# Mutating an antibody Fv against a Brevundimonas DUF4258 domain-containing protein

Target sequence: MARGQGPWTPAQATQHINSCAKRDDLQLSWTHHATERMRERGLVMSDLLYLLKTGFVHDEAEASTREGFFKYRVEGTTPNSNRRAVRVVVIPDPKSSGMKLVTIMWRDER

Starting Fv, numbered sequentially along each chain: VH: EVQLVESGGGLVQPGGSLRLSCAASGYTLSESSTHWVRQAPGKGLEWVARVPVDFGTISYNQKFKGRFTLSVDNSKNTAYLQMNSLRAEDTAVYYCARGRLNWWGQGTLVTVSS VL: DIQMTQSPSSLSASVGDRVTITCRSSQSLDEEDSFNTLHWYQQKPGKAPKLLIYTINVLQSGVPSRFSGSGSGTDFTLTISSLQPEDFATYFCSQSNAYTTTFGQGTKVEIK

Predicted structure:
């Protein structure tokens, strides 16, 4: 995929996020908000990493506060989710292996 | 099985040039990022440069003001650090490293001295 | 430019002690528009550094569980829950994004 191209389709986003999460040059960062939401749900970092490696984007991209960057909702179950689907909102950097975790929630919370 | 081996260090006069090599084995360089990091004797670690996965845009520590250039020869699975206009303060062990700096070579010593 | 300041510069401790090393960044790493994160490394004399913990609190494969990381914002901590003789080393934090990396100055841990 050409860098700088965005927003990605759900399939393109899934492929990019899954492949980046499997590499040892992944630069994952998060907000304090995301950390608190993980703790509240009994989810640990290994759940997040598992979801990024194996999860799917189903929805269209949303704009982020930073021009040229987009939010994607990655969904799936994780080792500590007790078969409950988890959703993370991430902002990938299209020019690198960087990803920002914005928030995490149960998929069915809405 | 992943190995990074640095070479090309040695004694050089101020103002001189030197090219360091980082030969990778057990993986293909394009599969991950490659970094150069240096450590002056008795001092801490200082990041120098990085080439990202798939040989994208190289980034540099601006402290070196373009004196150092990272390049890659994919056919030899080797990264290089070209160092020009060397100064005494560039004396250090130079390491190459992979990914989030999770794999490191053993380093090569560069001594810049009259 | 994000500077990293470690504390203390050195410490001495006995086997079995709980050891805490802190790292402070000049800017918060929590912001939504920041791709920066924090890693911890161990370096023994004459050796290259070894990654201990990445992304604040994820233990690198093969690293003993007595090592842990925590923190947010500007303040981060490496903890060794029960110091072992092989933990004599210098410890570095780093902040990085996908483009640049900055190290702290290091903390030397000496075993009594």
């Amino acid at each position: 995929m050409a860098r700088g191209q965005g927003p990605w389709t759900p399939a393109q986003a899934t492929q990019h996020i899954n492949s980046c999460a499997k590499r040892d040059d992944l630069q994952l960062s998060w907000t304090h908000h995301a950390t608190e939401r993980m703790r509240e749900r009994g989810l640990v970092m290994s759940d997040l990493l598992y979801l990024l490696k194996t999860g799917f984007v189903h929805d269209e991209a949303e704009a982020s506060t930073r021009e040229g960057f987009f939010k994607y909702r990655v969904e799936g179950t994780t080792p500590n989710s007790n078969r409950r689907a988890v959703r993370v909102v991430v902002i990938p950097d299209p020019k690198s292996s960087g990803m920002k975790l914005v928030t995490i929630m149960w998929r069915d919370e809405r | 099985e992943v190995q990074l081996v640095e070479s090309g260090g040695g004694l050089v006069q101020p103002g001189g040039s030197l090219r360091l090599s980082c030969a990778a084995s057990g993986y293909t360089l394009s599969e991950s990022s490659t970094h150069w990091v240096r450590q002056a004797p008795g001092k801490g670690l200082e990041w120098v440069a990085r080439v990202p996965v798939d040989f994208g845009t190289i980034s540099y520590n601006q402290k070196f003001k373009g004196r150092f250039t990272l390049s890659v020869d994919n056919s030899k699975n080797t990264a290089y650090l070209q160092m020009n206009s060397l100064r005494a303060e560039d004396t250090a062990v130079y390491y190459c490293a992979r990914g989030r700096l999770n794999w490191w070579g053993q380093g090569t010593l560069v001594t810049v001295s009259s | 430019d994000i500077q990293m300041t470690q504390s203390p510069s050195s410490l001495s401790a006995s086997v079995g002690d709980r050891v805490t090393i802190t790292c402070r960044s000049s800017q918060s790493l929590d912001e939504e528009d920041s791709f920066n994160t924090l890693h911890w490394y161990q370096q023994k004399p004459g050796k290259a550094p070894k990654l201990l913990i990445y992304t604040i609190n994820v233990l690198q494969s093969g690293v003993p569980s007595r090592f842990s990381g925590s923190g947010s914002g500007t303040d981060f901590t490496l903890t060794i829950s029960s110091l072992q003789p092989e933990d004599f080393a210098t410890y570095f934090c780093s902040q990085s994004n996908a483009y640049t990396t900055t190290f702290g100055q290091g903390t030397k841990v000496e075993i009594k």

All structures and binding effects here are model predictions, and experiments might show something different.

## Design 1

Light T37->Q, in CDR-L1, made the modelled interaction much weaker than in the starting design. Threonine had hydrogen-bonded to the backbone of target L28 and rested against L28 and S29. With glutamine, the complex could not be placed reliably, so a longer side chain may not fit against this strand.

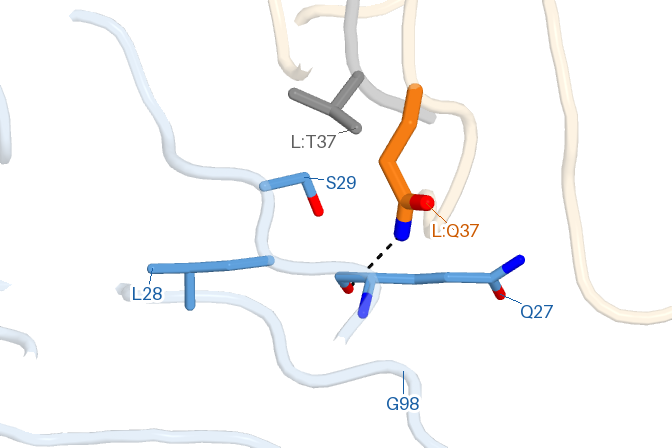
Light T37->Q near target Q27, L28 and S29, with the old side chain gray, the new one orange and target residues blue. Dashes in these pictures mark polar contacts in a single prediction; the text follows the consensus of the predictions, so the two can differ.

## Design 2

Heavy G99->N/light I56->R was predicted to diminish binding sharply. In CDR-H3, asparagine pressed against target D24 and D25, which glycine had only grazed, but heavy R100 and N102 lost hydrogen bonds to D24. In CDR-L2, arginine gave up most of isoleucine's packing on target W30. Either mutation could have been responsible.

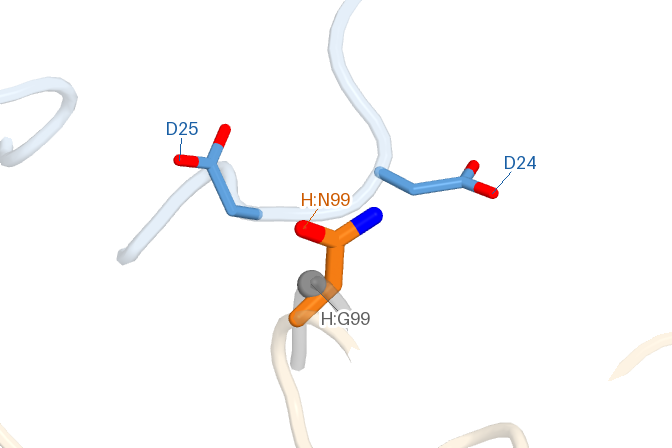
Heavy G99->N beside target D24 and D25.

## Design 3

With light E32->F in CDR-L1, the modelled interaction got weaker. Phenylalanine kept glutamate's packing on target I91 and V102, but not its hydrogen bond to T65 or salt bridge to K71. Light L29, D30 and I56 also lost contacts, suggesting that the bulky ring disturbed its surroundings.

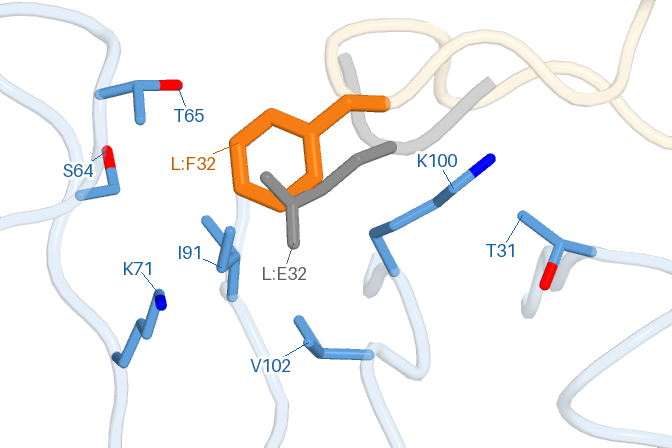
Light E32->F among target T65, K71, I91 and V102.

## Design 4

Heavy S33->K/light A98->M was predicted to diminish binding. Both replaced small residues that had made little contact: the CDR-H1 lysine lay against target D25, and the CDR-L3 methionine against target S96 and G98. However, heavy R100 and N102 lost hydrogen bonds to target D24, which may have outweighed the added packing. The starting design remained the running best.

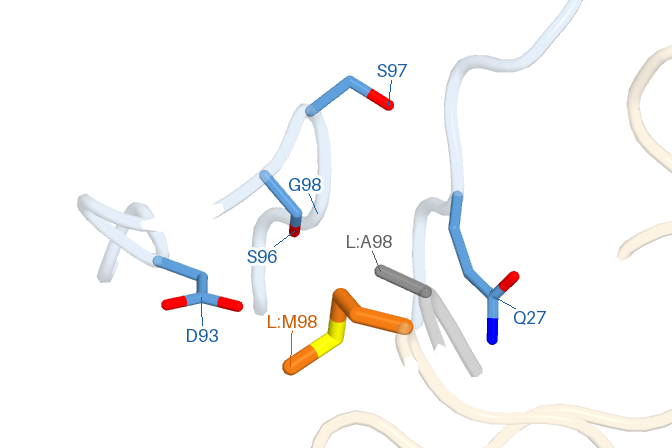
Light A98->M near target S96, S97 and G98.

## Design 5

Heavy P52->N, in CDR-H2, was predicted to boost binding and became the running best. Proline had made no lasting contact, whereas asparagine hydrogen-bonded to target R23 and D25. Heavy S30 also gained a hydrogen bond to R23, and heavy S33 bonded to D25. Replacing the rigid proline with a small polar residue may have let both heavy loops settle against this charged stretch.

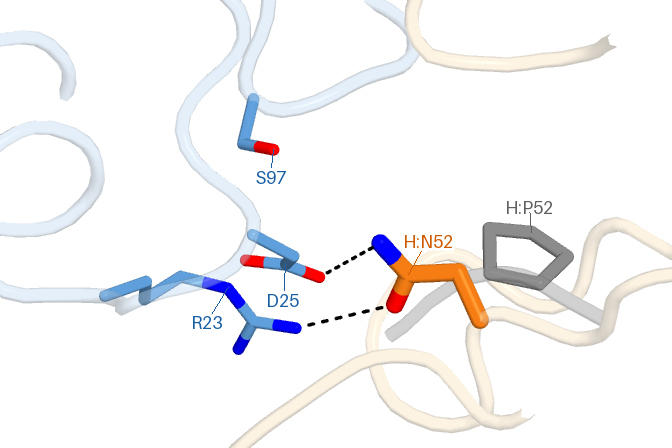
Heavy P52->N with target R23 and D25.

## Design 6

Heavy D54->F left the modelled interaction essentially unchanged, so it was not kept. This CDR-H2 position traded a salt bridge with target R23 for packing on target M1, while neighbouring heavy F55 lost its own contact with M1. The salt bridge appeared dispensable.

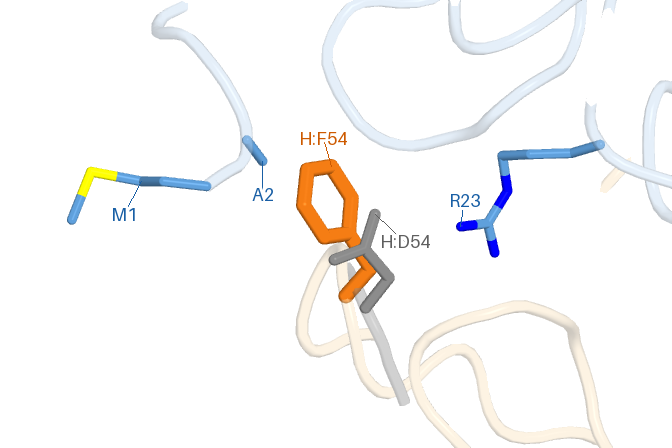
Heavy D54->F near target M1 and R23.

## Design 7

The modelled interaction got weaker with heavy G99->Y/light D33->Q. Tyrosine reached target D25 and hydrogen-bonded to Q27, but heavy S33 lost its hold on D25 and heavy N52 its bond to target R23. The CDR-L1 glutamine still touched target R66, without the earlier backbone hydrogen bond. Crowding at heavy 99 could explain both this result and design 2, though neither tested it alone.

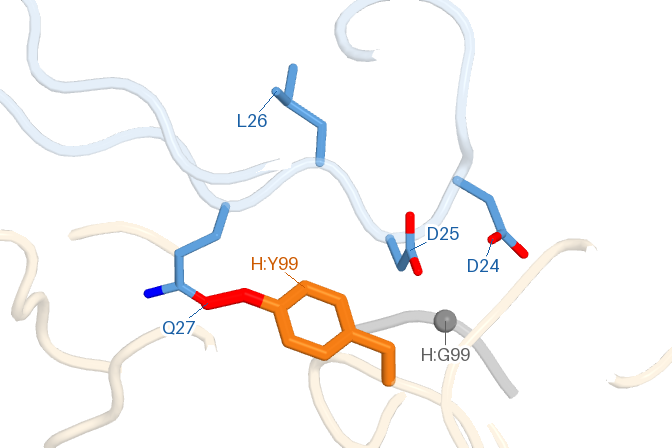
Heavy G99->Y beside target D24, D25 and Q27.

## Design 8

Light E31->D/light N97->D made little difference to predicted binding and was dropped. Light 31, in CDR-L1, bonded to target K100 through its backbone, which plausibly explains why a shorter side chain was tolerated. Light 97, in CDR-L3, only brushed target Q27 before and after.

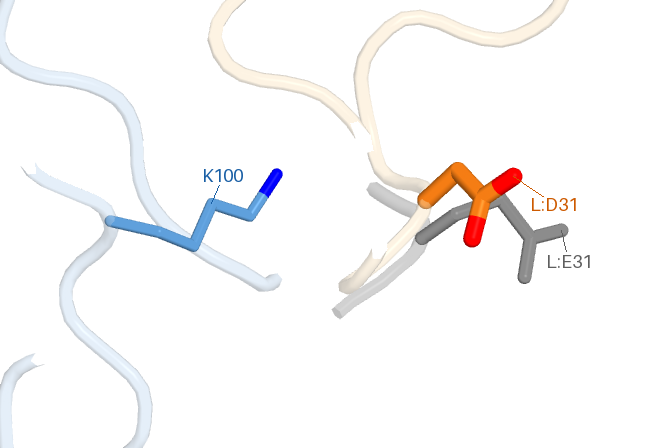
Light E31->D next to target K100.

## Design 9

Heavy F55->L/heavy T57->D, both in CDR-H2, was predicted to diminish binding. Phenylalanine had spanned target M1, H16, K95, S96 and S97, whereas leucine reached only M1 and S96. Aspartate lost threonine's faint contact with K95. Removing the broad ring seems the likelier cause, although the mutations were not separated.

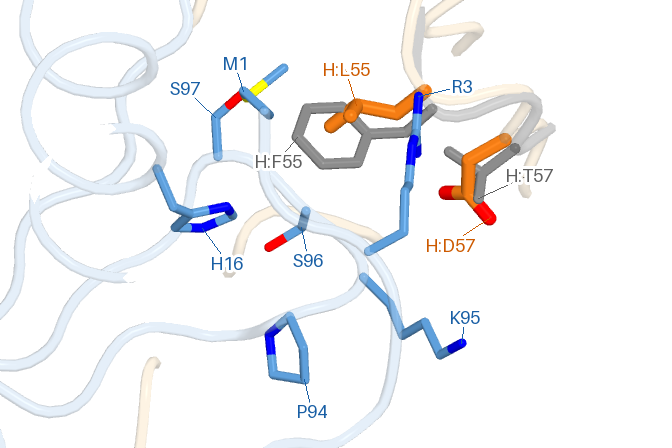
Heavy F55->L/heavy T57->D near target M1, H16, K95, S96 and S97.

## Design 10

Heavy N102->D, in CDR-H3, left predicted binding about level with the running best. Asparagine's hydrogen bond to target D24 disappeared, and aspartate made only slight contact, as might be expected between like charges. That bond alone was apparently not essential.

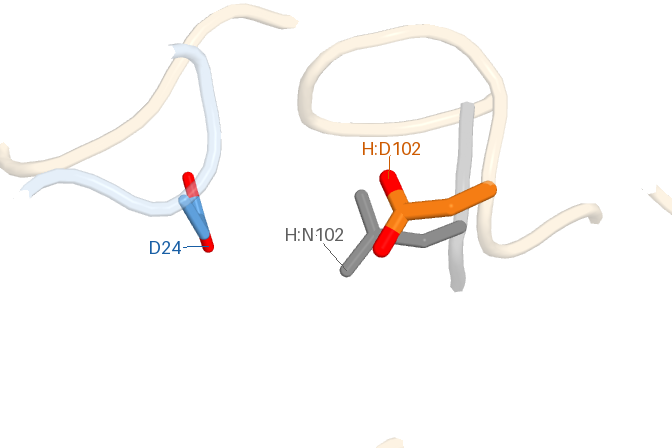
Heavy N102->D beside target D24.

## Design 11

With light E32->Q, the modelled interaction held steady, and glutamate was retained. Glutamine lost the salt bridge to target K71 but kept the packing on I91 and V102. This suggests that phenylalanine's cost in design 3 came from its shape or lack of polarity more than from the missing charge.

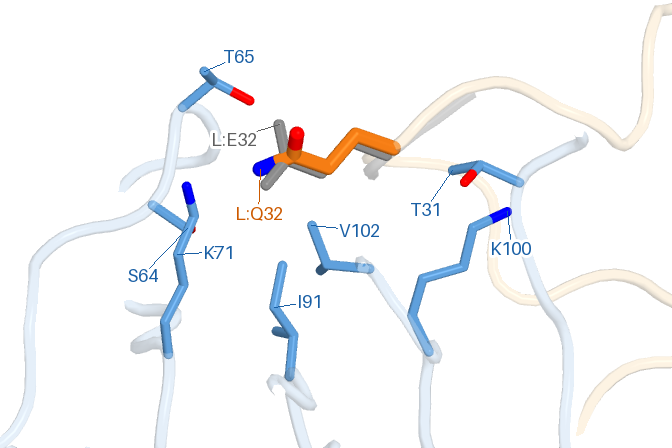
Light E32->Q among target K71, I91 and V102.

## Design 12

Heavy N52->T/light S96->Q had no clear effect on predicted binding and was not carried forward. Threonine lost asparagine's hydrogen bonds to target R23 and D25, while heavy R50 gained a salt bridge to D25. The CDR-L3 glutamine bonded to target Q27, as serine had. Either the new salt bridge compensated, or design 5 owed more to removing proline than to asparagine's own bonds.

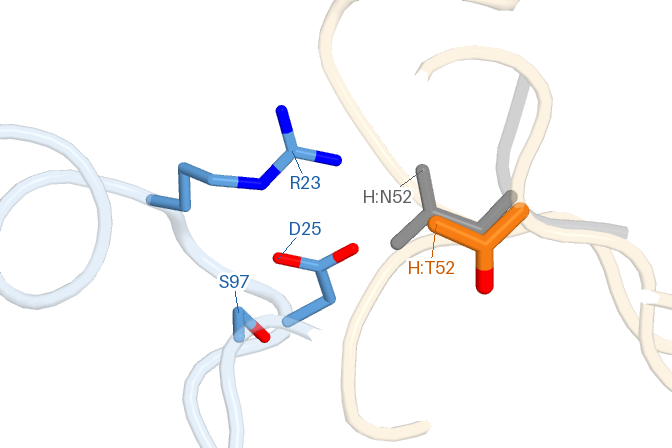
Heavy N52->T with target R23 and D25.

## Design 13

Heavy T57->R was predicted neither to boost nor to diminish binding. Arginine lay against target K95, which threonine had scarcely reached. Any benefit from packing may have been offset by bringing positive charges together, and threonine stayed.

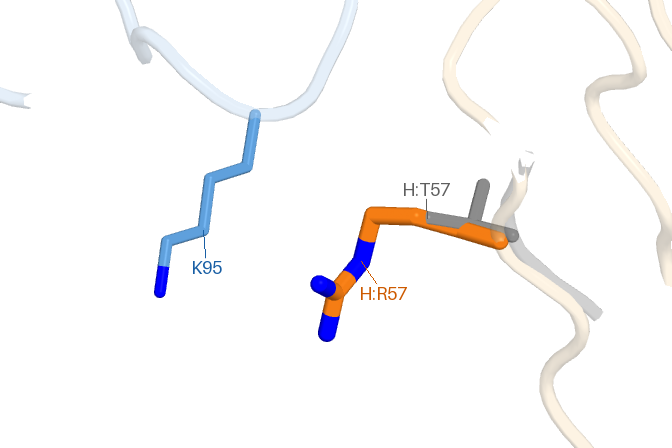
Heavy T57->R next to target K95.

## Design 14

The modelled interaction was about as strong with heavy R98->Y/light A98->S, so neither was kept. In CDR-H3, tyrosine replaced arginine's salt bridge to target D24 with a hydrogen bond and packing. Serine added hydrogen bonds to target S96 and the backbone of target G98. Heavy S32 and N102 lost their bonds to D24, perhaps cancelling those gains.

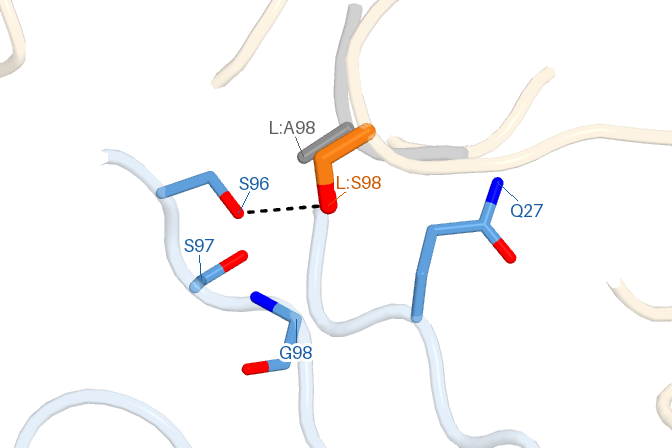
Light A98->S near target S96, S97 and G98.

## Design 15

Light D30->F/light N57->F made the modelled interaction stronger and became the running best, joining heavy P52->N. Both original residues had been only loosely in touch with the target. The CDR-L1 phenylalanine now covered target W30, T31, H32 and T35, while the CDR-L2 phenylalanine also lay against W30. Aromatic rings plausibly suit this tryptophan and histidine patch better than small polar groups, though each mutation's share is unknown.

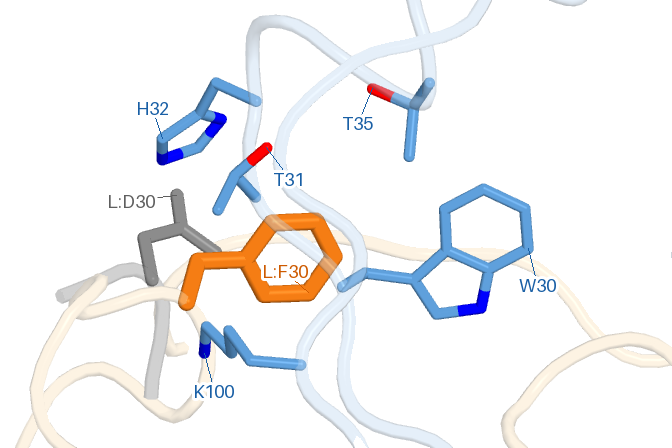
Light D30->F beside target W30, T31, H32 and T35.

## Design 16

Heavy R100->Y, in CDR-H3, left predicted binding much the same and was not kept. Arginine had hydrogen-bonded to the backbone of target D24, whereas tyrosine simply packed against D24 and D25. Light E32 gained hydrogen bonds to target T65 and light F30 lost contact with T35, so gains and losses may have balanced.

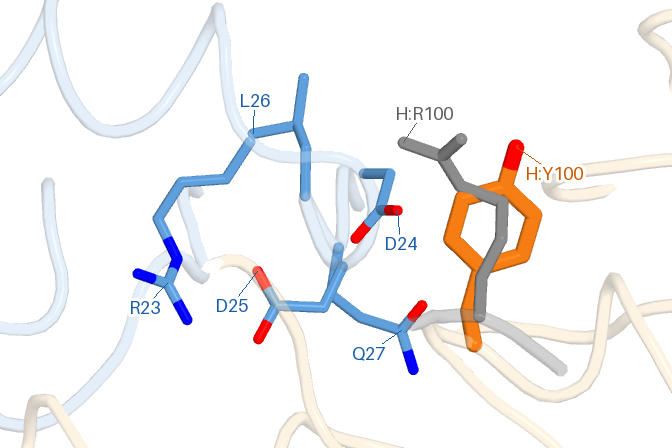
Heavy R100->Y near target R23, D24 and D25.

## The final design

The overall best was design 15, carrying heavy P52->N/light D30->F/light N57->F. Its modelled interaction was much stronger than the starting design's, and its interface was predicted with confidence.

Final sequence: VH: EVQLVESGGGLVQPGGSLRLSCAASGYTLSESSTHWVRQAPGKGLEWVARVNVDFGTISYNQKFKGRFTLSVDNSKNTAYLQMNSLRAEDTAVYYCARGRLNWWGQGTLVTVSS VL: DIQMTQSPSSLSASVGDRVTITCRSSQSLFEEDSFNTLHWYQQKPGKAPKLLIYTIFVLQSGVPSRFSGSGSGTDFTLTISSLQPEDFATYFCSQSNAYTTTFGQGTKVEIK

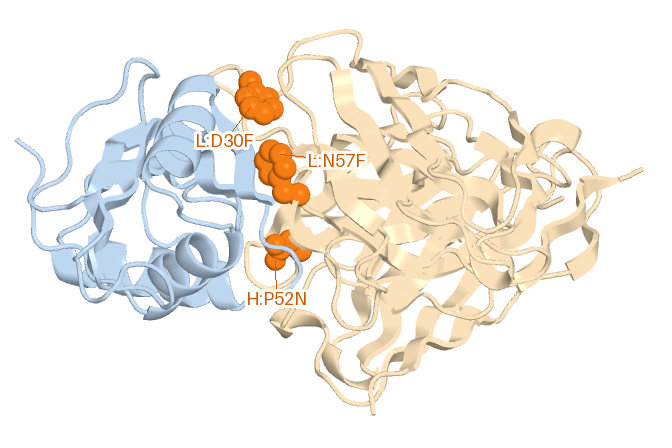
The whole final complex, with the target pale blue, the binder pale orange and side chains that differ from the start as orange spheres.

## What this target wants from a binder

At target R23, D24 and D25, the predictions favored a polar network involving heavy S30, S32, S33, N52, R98, R100 and N102. Individual bonds were replaceable, but a small polar residue at heavy 52 did better than proline. Heavy F55 seemed worth keeping as a broad ring against target H16 and K95 to S97.

On the light chain, the predictions favored the phenylalanine pair at 30 and 57 around target W30, a compact threonine at 37 against the L28 strand, and glutamate or glutamine at 32. Light F35 packed widely around target F69, I91 and K100, and light Y99 bonded to target D93, but neither was tested.

The predictions argued against glutamine at light 37 and phenylalanine at light 32. Less certainly, because these came in pairs, they disfavored enlarging heavy G99 or S33, arginine at light 56, methionine at light 98 and shrinking heavy F55. Added bulk often made new contacts at the expense of existing ones.